User: I want to understand what makes a nanobody better against one target, an antibiotic biosynthesis monooxygenase from Rhodobacterales (perhaps one domain of it). We can take the substitutions one step at a time, each made on the best design so far, which I'll call the reference.
Target: MPNVHLNGLISCKTEAEAAVLREHLPAHLSLTLAEPGCVAFSVTPEGPRGWRVAETFVDEAAFAAHQRRAAASDWGRVTAGFVRDYLITRDD
Starting nanobody: EVQLVESGGGLVRAGGSLRLSCAASLRTSRFNINAMGWFRQDPGKEREFVAAIGWYYGRTSYPDSVKGRFTISKDNARNAVYLQMNNLKPEDTAVYYCAVGLAISVLEEDYAYWGQGTQVTVSS

The two are predicted to dock like this:
Amino acid sequence: MPNVHLNGLISCKTEAEAAVLREHLPAHLSLTLAEPGCVAFSVTPEGPRGWRVAETFVDEAAFAAHQRRAAASDWGRVTAGFVRDYLITRDD
Amino acid sequence: EVQLVESGGGLVRAGGSLRLSCAASLRTSRFNINAMGWFRQDPGKEREFVAAIGWYYGRTSYPDSVKGRFTISKDNARNAVYLQMNNLKPEDTAVYYCAVGLAISVLEEDYAYWGQGTQVTVSS
Repeated sequence: MPNVHLNGLISCKTEAEAAVLREHLPAHLSLTLAEPGCVAFSVTPEGPRGWRVAETFVDEAAFAAHQRRAAASDWGRVTAGFVRDYLITRDD
Repeated sequence: EVQLVESGGGLVRAGGSLRLSCAASLRTSRFNINAMGWFRQDPGKEREFVAAIGWYYGRTSYPDSVKGRFTISKDNARNAVYLQMNNLKPEDTAVYYCAVGLAISVLEEDYAYWGQGTQVTVSS
């Protein structure tokens, strides 16, 4: 099974959104890194109110499990309206 | 929940052009469109990736088979995307589907909402 990668930018339209992201990011990072099949996960500042997201999961099942968990989490709820510019790719 | 409606399909001679449109309707839910794309399907086959566009910054992706002939574009105010198809070939004959997802991807599995499809037929 090929690794699954997600790369891109999550951006906040306001400082209020950025404050929410900063508040919830530590827990989101810790929970994701503990997920079975998480190979790499980073969210680092880039630009005024942007964060570079880079994710690697061992296979489709691990990625799908992450997406479900993240969407149902506090992170998923409070960031649902944030601007995202993401690309999903897979190893050959 | 997102409802997608495609239009602009039809019959055209080889070498001709068509422009497909896809309008997204957002009901009462708080849904953000992050990526929209076009796929096409011959009867009995899986859907084939045709084009995708990132909703906010307009990053585009195309397979080699259509690169240089097809152009995806968007209208954020109308929640719509368009596929300009030039220099059409008989091999482009298919049902074309619009899709919405979290990210640009070449795989149909990564898109959550789909339209009903619009037929494009390219005759010799």
How does the starting design sit?

Advisor: Residues are numbered sequentially along each chain, not by an antibody scheme. Every structure and every binding effect discussed here is computed; none has been measured, so real binding remains unknown.

The nanobody mostly meets a target strand running from V83 to I88. From CDR3, binder I104 forms backbone-to-backbone hydrogen bonds with target Y86 and I88 and lies against L87. Its neighbours L102 and A103 also touch that strand. At the far end of the loop, binder L107 rests on target R90, and binder D110 forms a salt bridge with R90 while sitting near the like-charged E60. From CDR2, binder Y56 and Y57 contact V83, Y57 also touches D85, and the side chain of R59 holds D85 through a salt bridge and a hydrogen bond to its backbone. In CDR1, N32 touches G81.

User: The first step is Y57F+D110N. One substitution removes a hydroxyl in CDR2, the other a negative charge in CDR3. What happens?

Advisor: Computed binding goes down, so the starting design stays the reference. F57 keeps D85 but loses V83. N110 swaps the salt bridge with target R90 for a hydrogen bond to Q67. New contacts from binder S105 and V106 to I88 and T89 don't make up the difference. Losing the charge that pairs with R90 may be part of the cause, but the two changes aren't separated here.

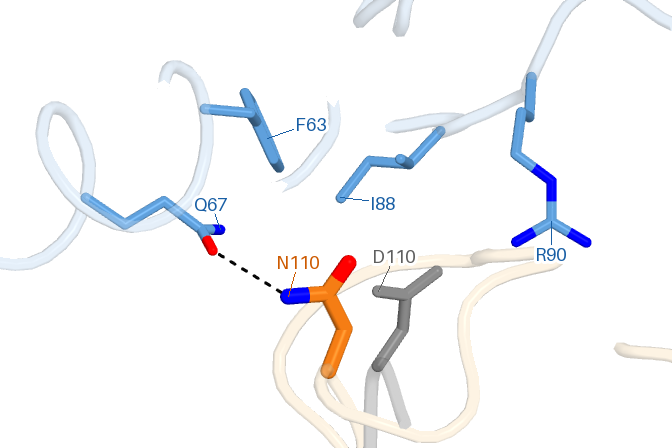
Binder D110N near target F63, Q67, I88 and R90, with the old side chain gray, the new one orange and the target's residues blue. The close-ups each come from a single predicted structure, whose polar contacts are dashed; the text counts only contacts that most of the models share.

User: Next is A103W, in the middle of CDR3. A103 is a small residue against Y86, L87 and I88. What does tryptophan do there?

Advisor: It is predicted to bind much more weakly, and the reference is unchanged. The model can't place W103 reliably against the target, so alanine's three contacts have no dependable replacement. The likely reason is size: a small side chain suits this close approach to the strand, and a large one may not fit.

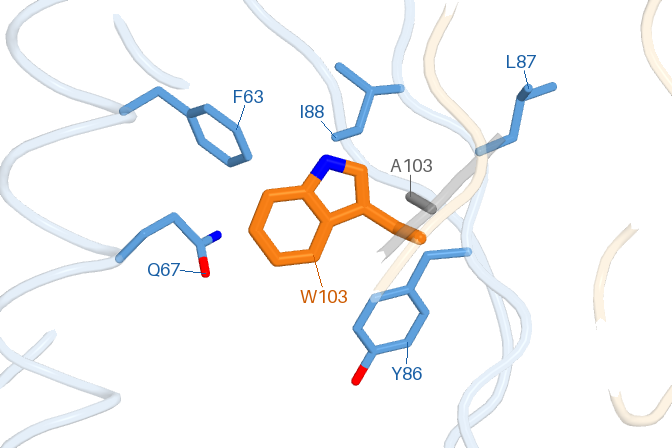
Binder A103W, with target F63, Q67, Y86, L87 and I88.

User: And A103Y, which is also aromatic but a little smaller than tryptophan and carries a hydroxyl?

Advisor: A large drop again in computed binding, so A103 stays. Y103 has no reliable placement either. Tyrosine is still far bulkier than alanine, so the same inference about size covers both variants.

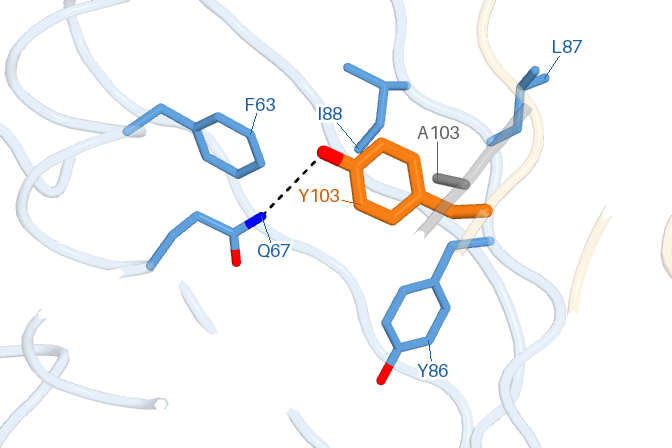
Binder A103Y, with target F63, Q67, Y86, L87 and I88.

User: Now Y56F+D110N. This pairs the earlier CDR3 substitution with loss of the hydroxyl at the other CDR2 tyrosine. How does it compare with the reference?

Advisor: Much worse: computed binding goes down sharply, and the reference holds. F56 still touches target V83, so its listed contact doesn't explain the fall. N110 again trades the R90 salt bridge for a hydrogen bond to Q67. The missing charge at 110 may contribute, but this step can't divide the loss between the two positions.

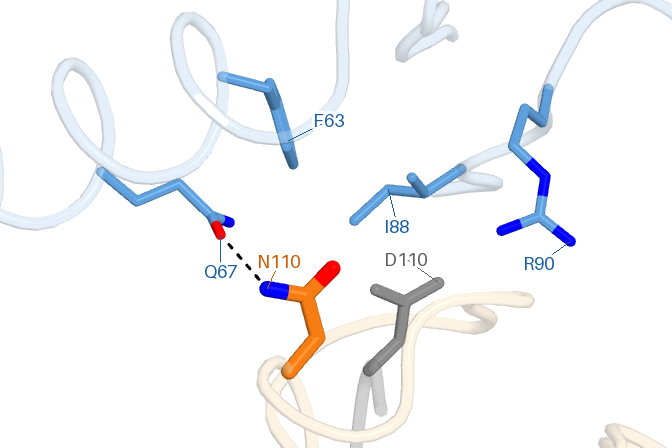
Binder D110N from the paired step, with target F63, Q67, I88 and R90.

User: D110Q takes that position alone. Glutamine is neutral like asparagine, but longer. Does it do the job of D110?

Advisor: Not according to the prediction, which has it binding more weakly than the reference. Q110 reaches target Q67 with a hydrogen bond and keeps its contact with I88, but the salt bridge to R90 is gone. With nothing else changed, this is the cleanest evidence that the negative charge matters. Aspartate's closeness to E60 looks like a price worth paying for its pairing with R90.

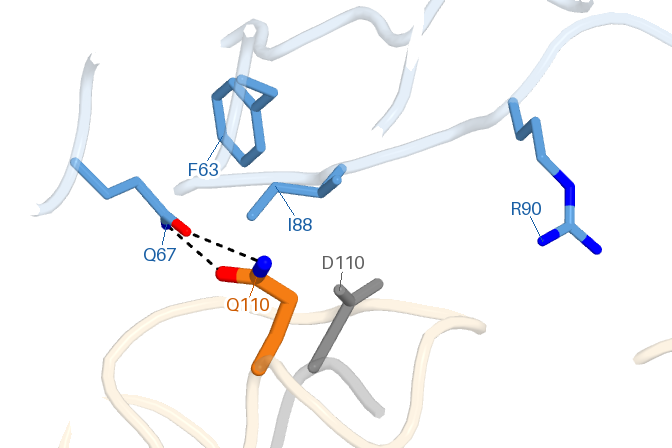
Binder D110Q, with target F63, Q67, I88 and R90.

User: Then W55L, in CDR2. W55 has no lasting contact with the target in the reference. What does a smaller, non-aromatic side chain change?

Advisor: Computed binding goes up, and the W55L design becomes the new reference. L55 doesn't touch the target either. What changes is elsewhere: binder F31, in CDR1, now contacts target A71 and R84. The effect may therefore be indirect, though the contacts don't show how residue 55 would bring it about.

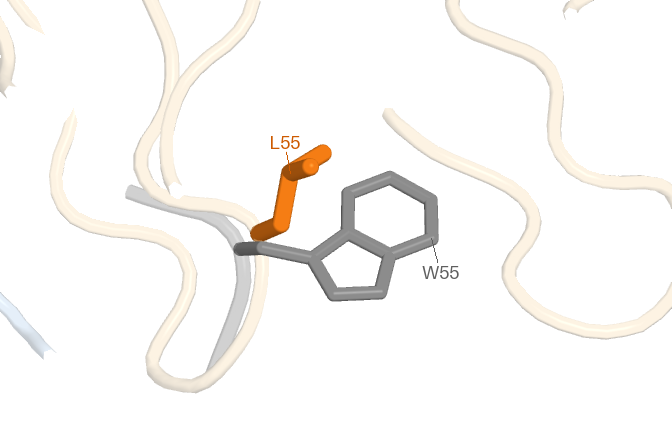
Binder W55L, with no target residue close enough to be drawn.

User: On that reference, L102T. L102 is a greasy CDR3 residue lying against L6 and Y86. What does the smaller, polar threonine do?

Advisor: The design is predicted to bind far more weakly, so L102 is kept. T102 loses L6 and has only marginal contact with Q67 and Y86. Threonine probably offers too little nonpolar surface to fill the place leucine held.

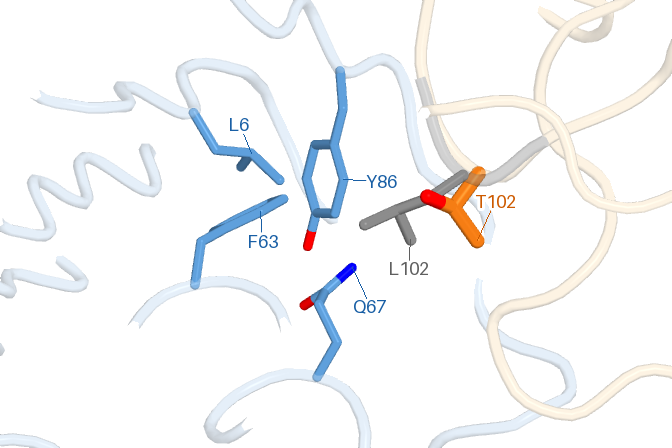
Binder L102T, with target L6, F63, Q67 and Y86.

User: R30Y is in CDR1, where R30 just grazes A80. Does an uncharged aromatic ring change the picture?

Advisor: For the worse: computed binding goes down, and R30 stays in the reference. Y30 has the same slight contact with target A80 that arginine had, so the contacts give no explanation.

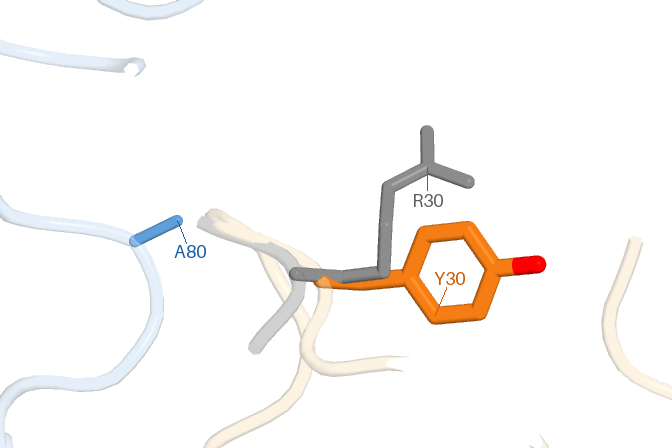
Binder R30Y, with target A80.

User: L107I swaps one greasy side chain for another of the same size, beside target R90. What is the outcome?

Advisor: Computed binding is about the same, and the reference is not replaced. I107 still rests on R90. Leucine and isoleucine are alike in size and polarity, which fits the lack of change.

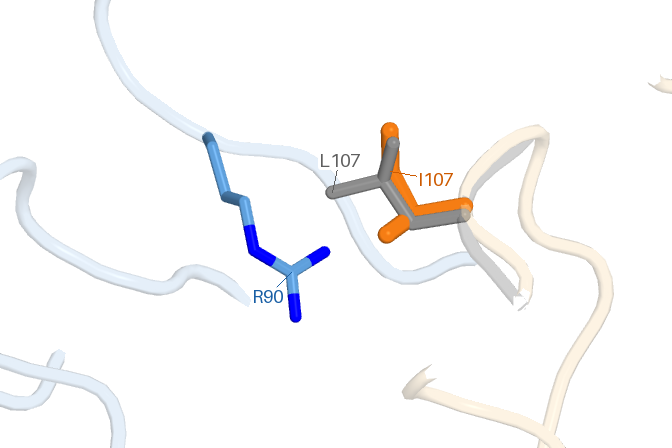
Binder L107I, with target R90.

User: The next step is R59K+I104Y. It keeps the positive charge in CDR2 and puts a bulky aromatic at the CDR3 residue paired with the strand. How does that fare?

Advisor: Predicted binding is much weaker, and both original residues remain. Neither K59 nor Y104 is placed reliably, so the R59 contacts with D85 and the I104 contacts with Y86, L87 and I88 all become uncertain. The bulk of tyrosine is one possible cause, but the step doesn't show which substitution does the damage.

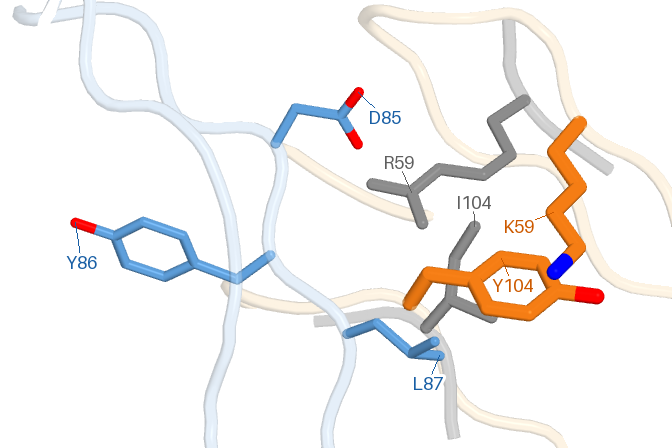
Binder R59K and I104Y, with target D85, Y86 and L87.

User: S105F+D110L makes CDR3 greasier. S105 only brushes I88 and R90, while D110 has its salt bridge. What does the pair do?

Advisor: It costs a lot: computed binding goes down by a large margin, and the reference stands. The model gives neither F105 nor L110 a dependable position. Leucine can't supply the charge that pairs with R90, in line with the neutral residues tried at 110, but the share due to S105F is unknown.

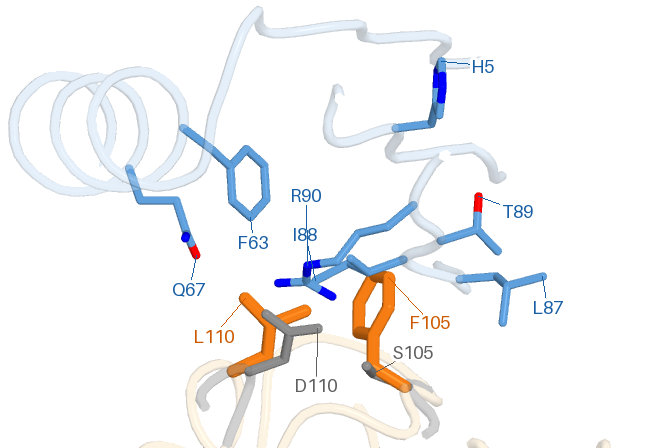
Binder S105F and D110L, laid onto the earlier design's pose, with target H5, F63, Q67, L87, I88, T89 and R90.

User: I104P changes the strand-pairing residue alone. What does proline do at that spot?

Advisor: The design is predicted to bind far more weakly, so I104 stays. P104 has no reliable placement, leaving the backbone hydrogen bonds to Y86 and I88 in doubt. Proline lacks the backbone N–H group other residues have, which probably disrupts that pairing.

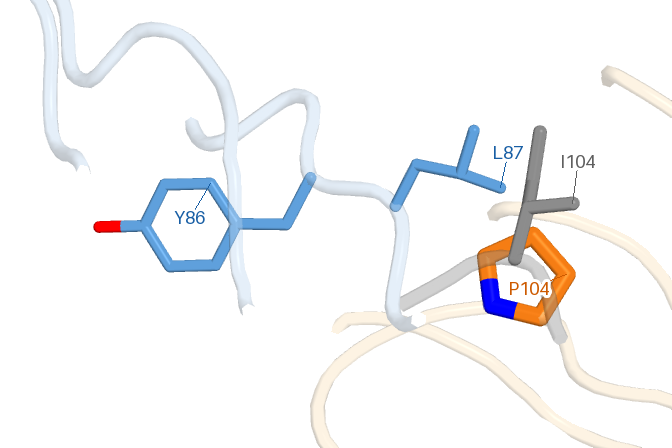
Binder I104P, with target Y86 and L87.

User: Back to CDR1 with F31V. In the reference, F31 touches A71, G76 and R84. Can a small, branched side chain stand in?

Advisor: Apparently not, as computed binding goes down heavily and F31 is retained. V31 has no lasting contact with the target. Valine is much smaller than phenylalanine and probably can't cover the same surface.

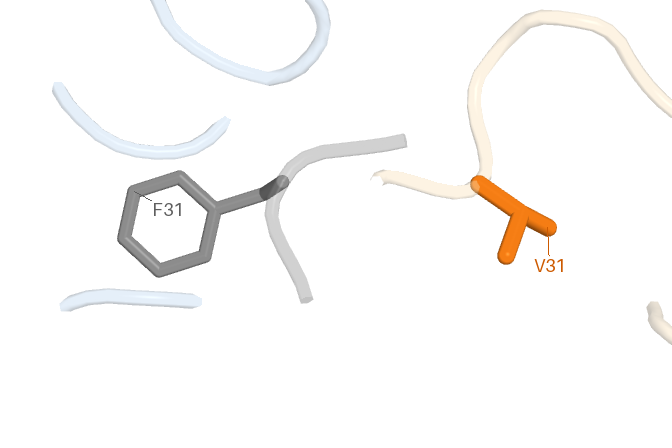
Binder F31V, with the old binder laid onto the new pose and no target residue close enough to be drawn.

User: L107K puts a positive charge where the greasy L107 lies against target R90, itself positive. What is the result?

Advisor: Computed binding goes up, and the design with L107K becomes the reference, still carrying W55L. K107 keeps the contact with R90. The contacts don't explain the gain, and the like charges would, if anything, argue against it.

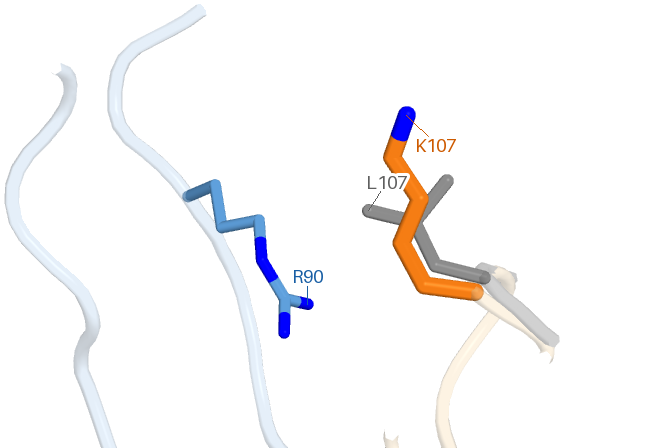
Binder L107K, with target R90.

User: F31L is a second try at that CDR1 position, with a larger greasy residue than valine. F31 now touches A70, A71, G76 and R84. How does leucine do?

Advisor: It is predicted to bind more weakly than the reference, so F31 stays. L31 touches only target A80. Leucine is greasy but lacks the broad aromatic ring, which may be why it covers less of the target.

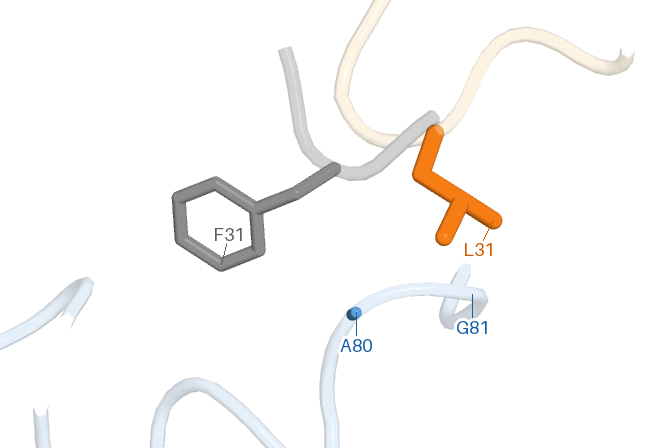
Binder F31L, with the old binder laid onto the new pose and target A80 and G81 shown.

User: The next step is L102Y+E108A. L102 lies against L6 and Y86, while E108 has no lasting contact with the target. What do an aromatic at 102 and a small neutral residue at 108 do together?

Advisor: Together they are predicted to bind more tightly than the reference and replace it. Y102 keeps L6 and Y86, adds contacts with Q67 and R84, and forms a hydrogen bond to R84. A larger side chain with a polar hydroxyl plausibly suits this mixed surface. A108 touches nothing on the target, just as E108 did, but its share of the gain was not tested separately.

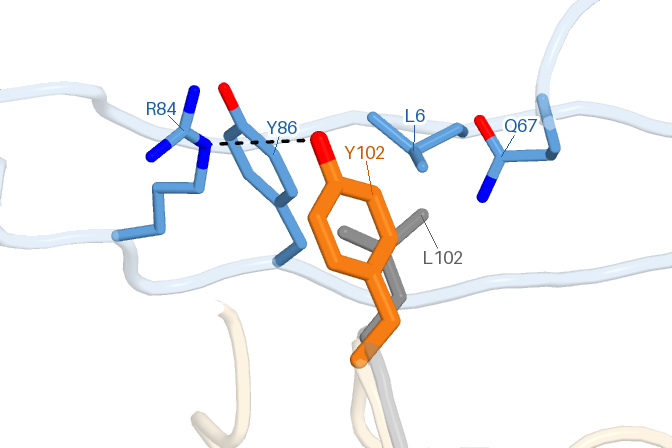
Binder L102Y, with target L6, Q67, R84 and Y86.

User: That was the last step. Which design is best overall, and what does this target want from a binder?

Advisor: The last reference is the best overall. It carries W55L+L102Y+L107K+E108A, and its computed binding is far better than that of the starting design.
Final nanobody: EVQLVESGGGLVRAGGSLRLSCAASLRTSRFNINAMGWFRQDPGKEREFVAAIGLYYGRTSYPDSVKGRFTISKDNARNAVYLQMNNLKPEDTAVYYCAVGYAISVKAEDYAYWGQGTQVTVSS

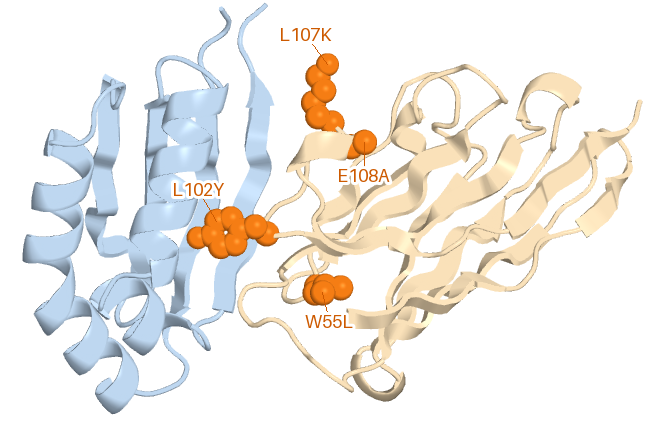
The whole final complex, with the target pale blue, the binder pale orange and the side chains that differ from the start shown as orange spheres.

The predictions favor a CDR3 that pairs closely with the target strand around Y86 to I88. Position 104 should keep its backbone hydrogen bonds there: proline alone is costly, and tyrosine fared badly too, though alongside R59K. Position 103 wants a small side chain, since both large aromatics are heavily penalized.

Position 102 favors a sizeable side chain with nonpolar surface. Leucine serves, threonine is too little, and tyrosine looks better still, with the caveat that it came with E108A. Position 110 favors a negative charge facing target R90. Glutamine alone weakens predicted binding, and the asparagine and leucine variants, each tested in a pair, also lose. At 107, leucine and isoleucine are equivalent and lysine is better, for reasons the contacts leave open.

In CDR1, position 31 favors phenylalanine over leucine or valine, although the target residues it touches shift between models. Replacing R30 with tyrosine is also unfavorable. In CDR2, leucine is preferred to tryptophan at 55 despite touching nothing. R59 holds D85 in the final model, and Y56 and Y57 lie along V83, with Y57 also reaching D85 and S11. Those three are best left alone, but more cautiously, because they were changed only in combination with other residues.

So the predictions favor keeping the strand pairing and the charge facing R90, adding aromatic surface at 102, and avoiding bulk at 103, proline at 104 and smaller side chains at 31.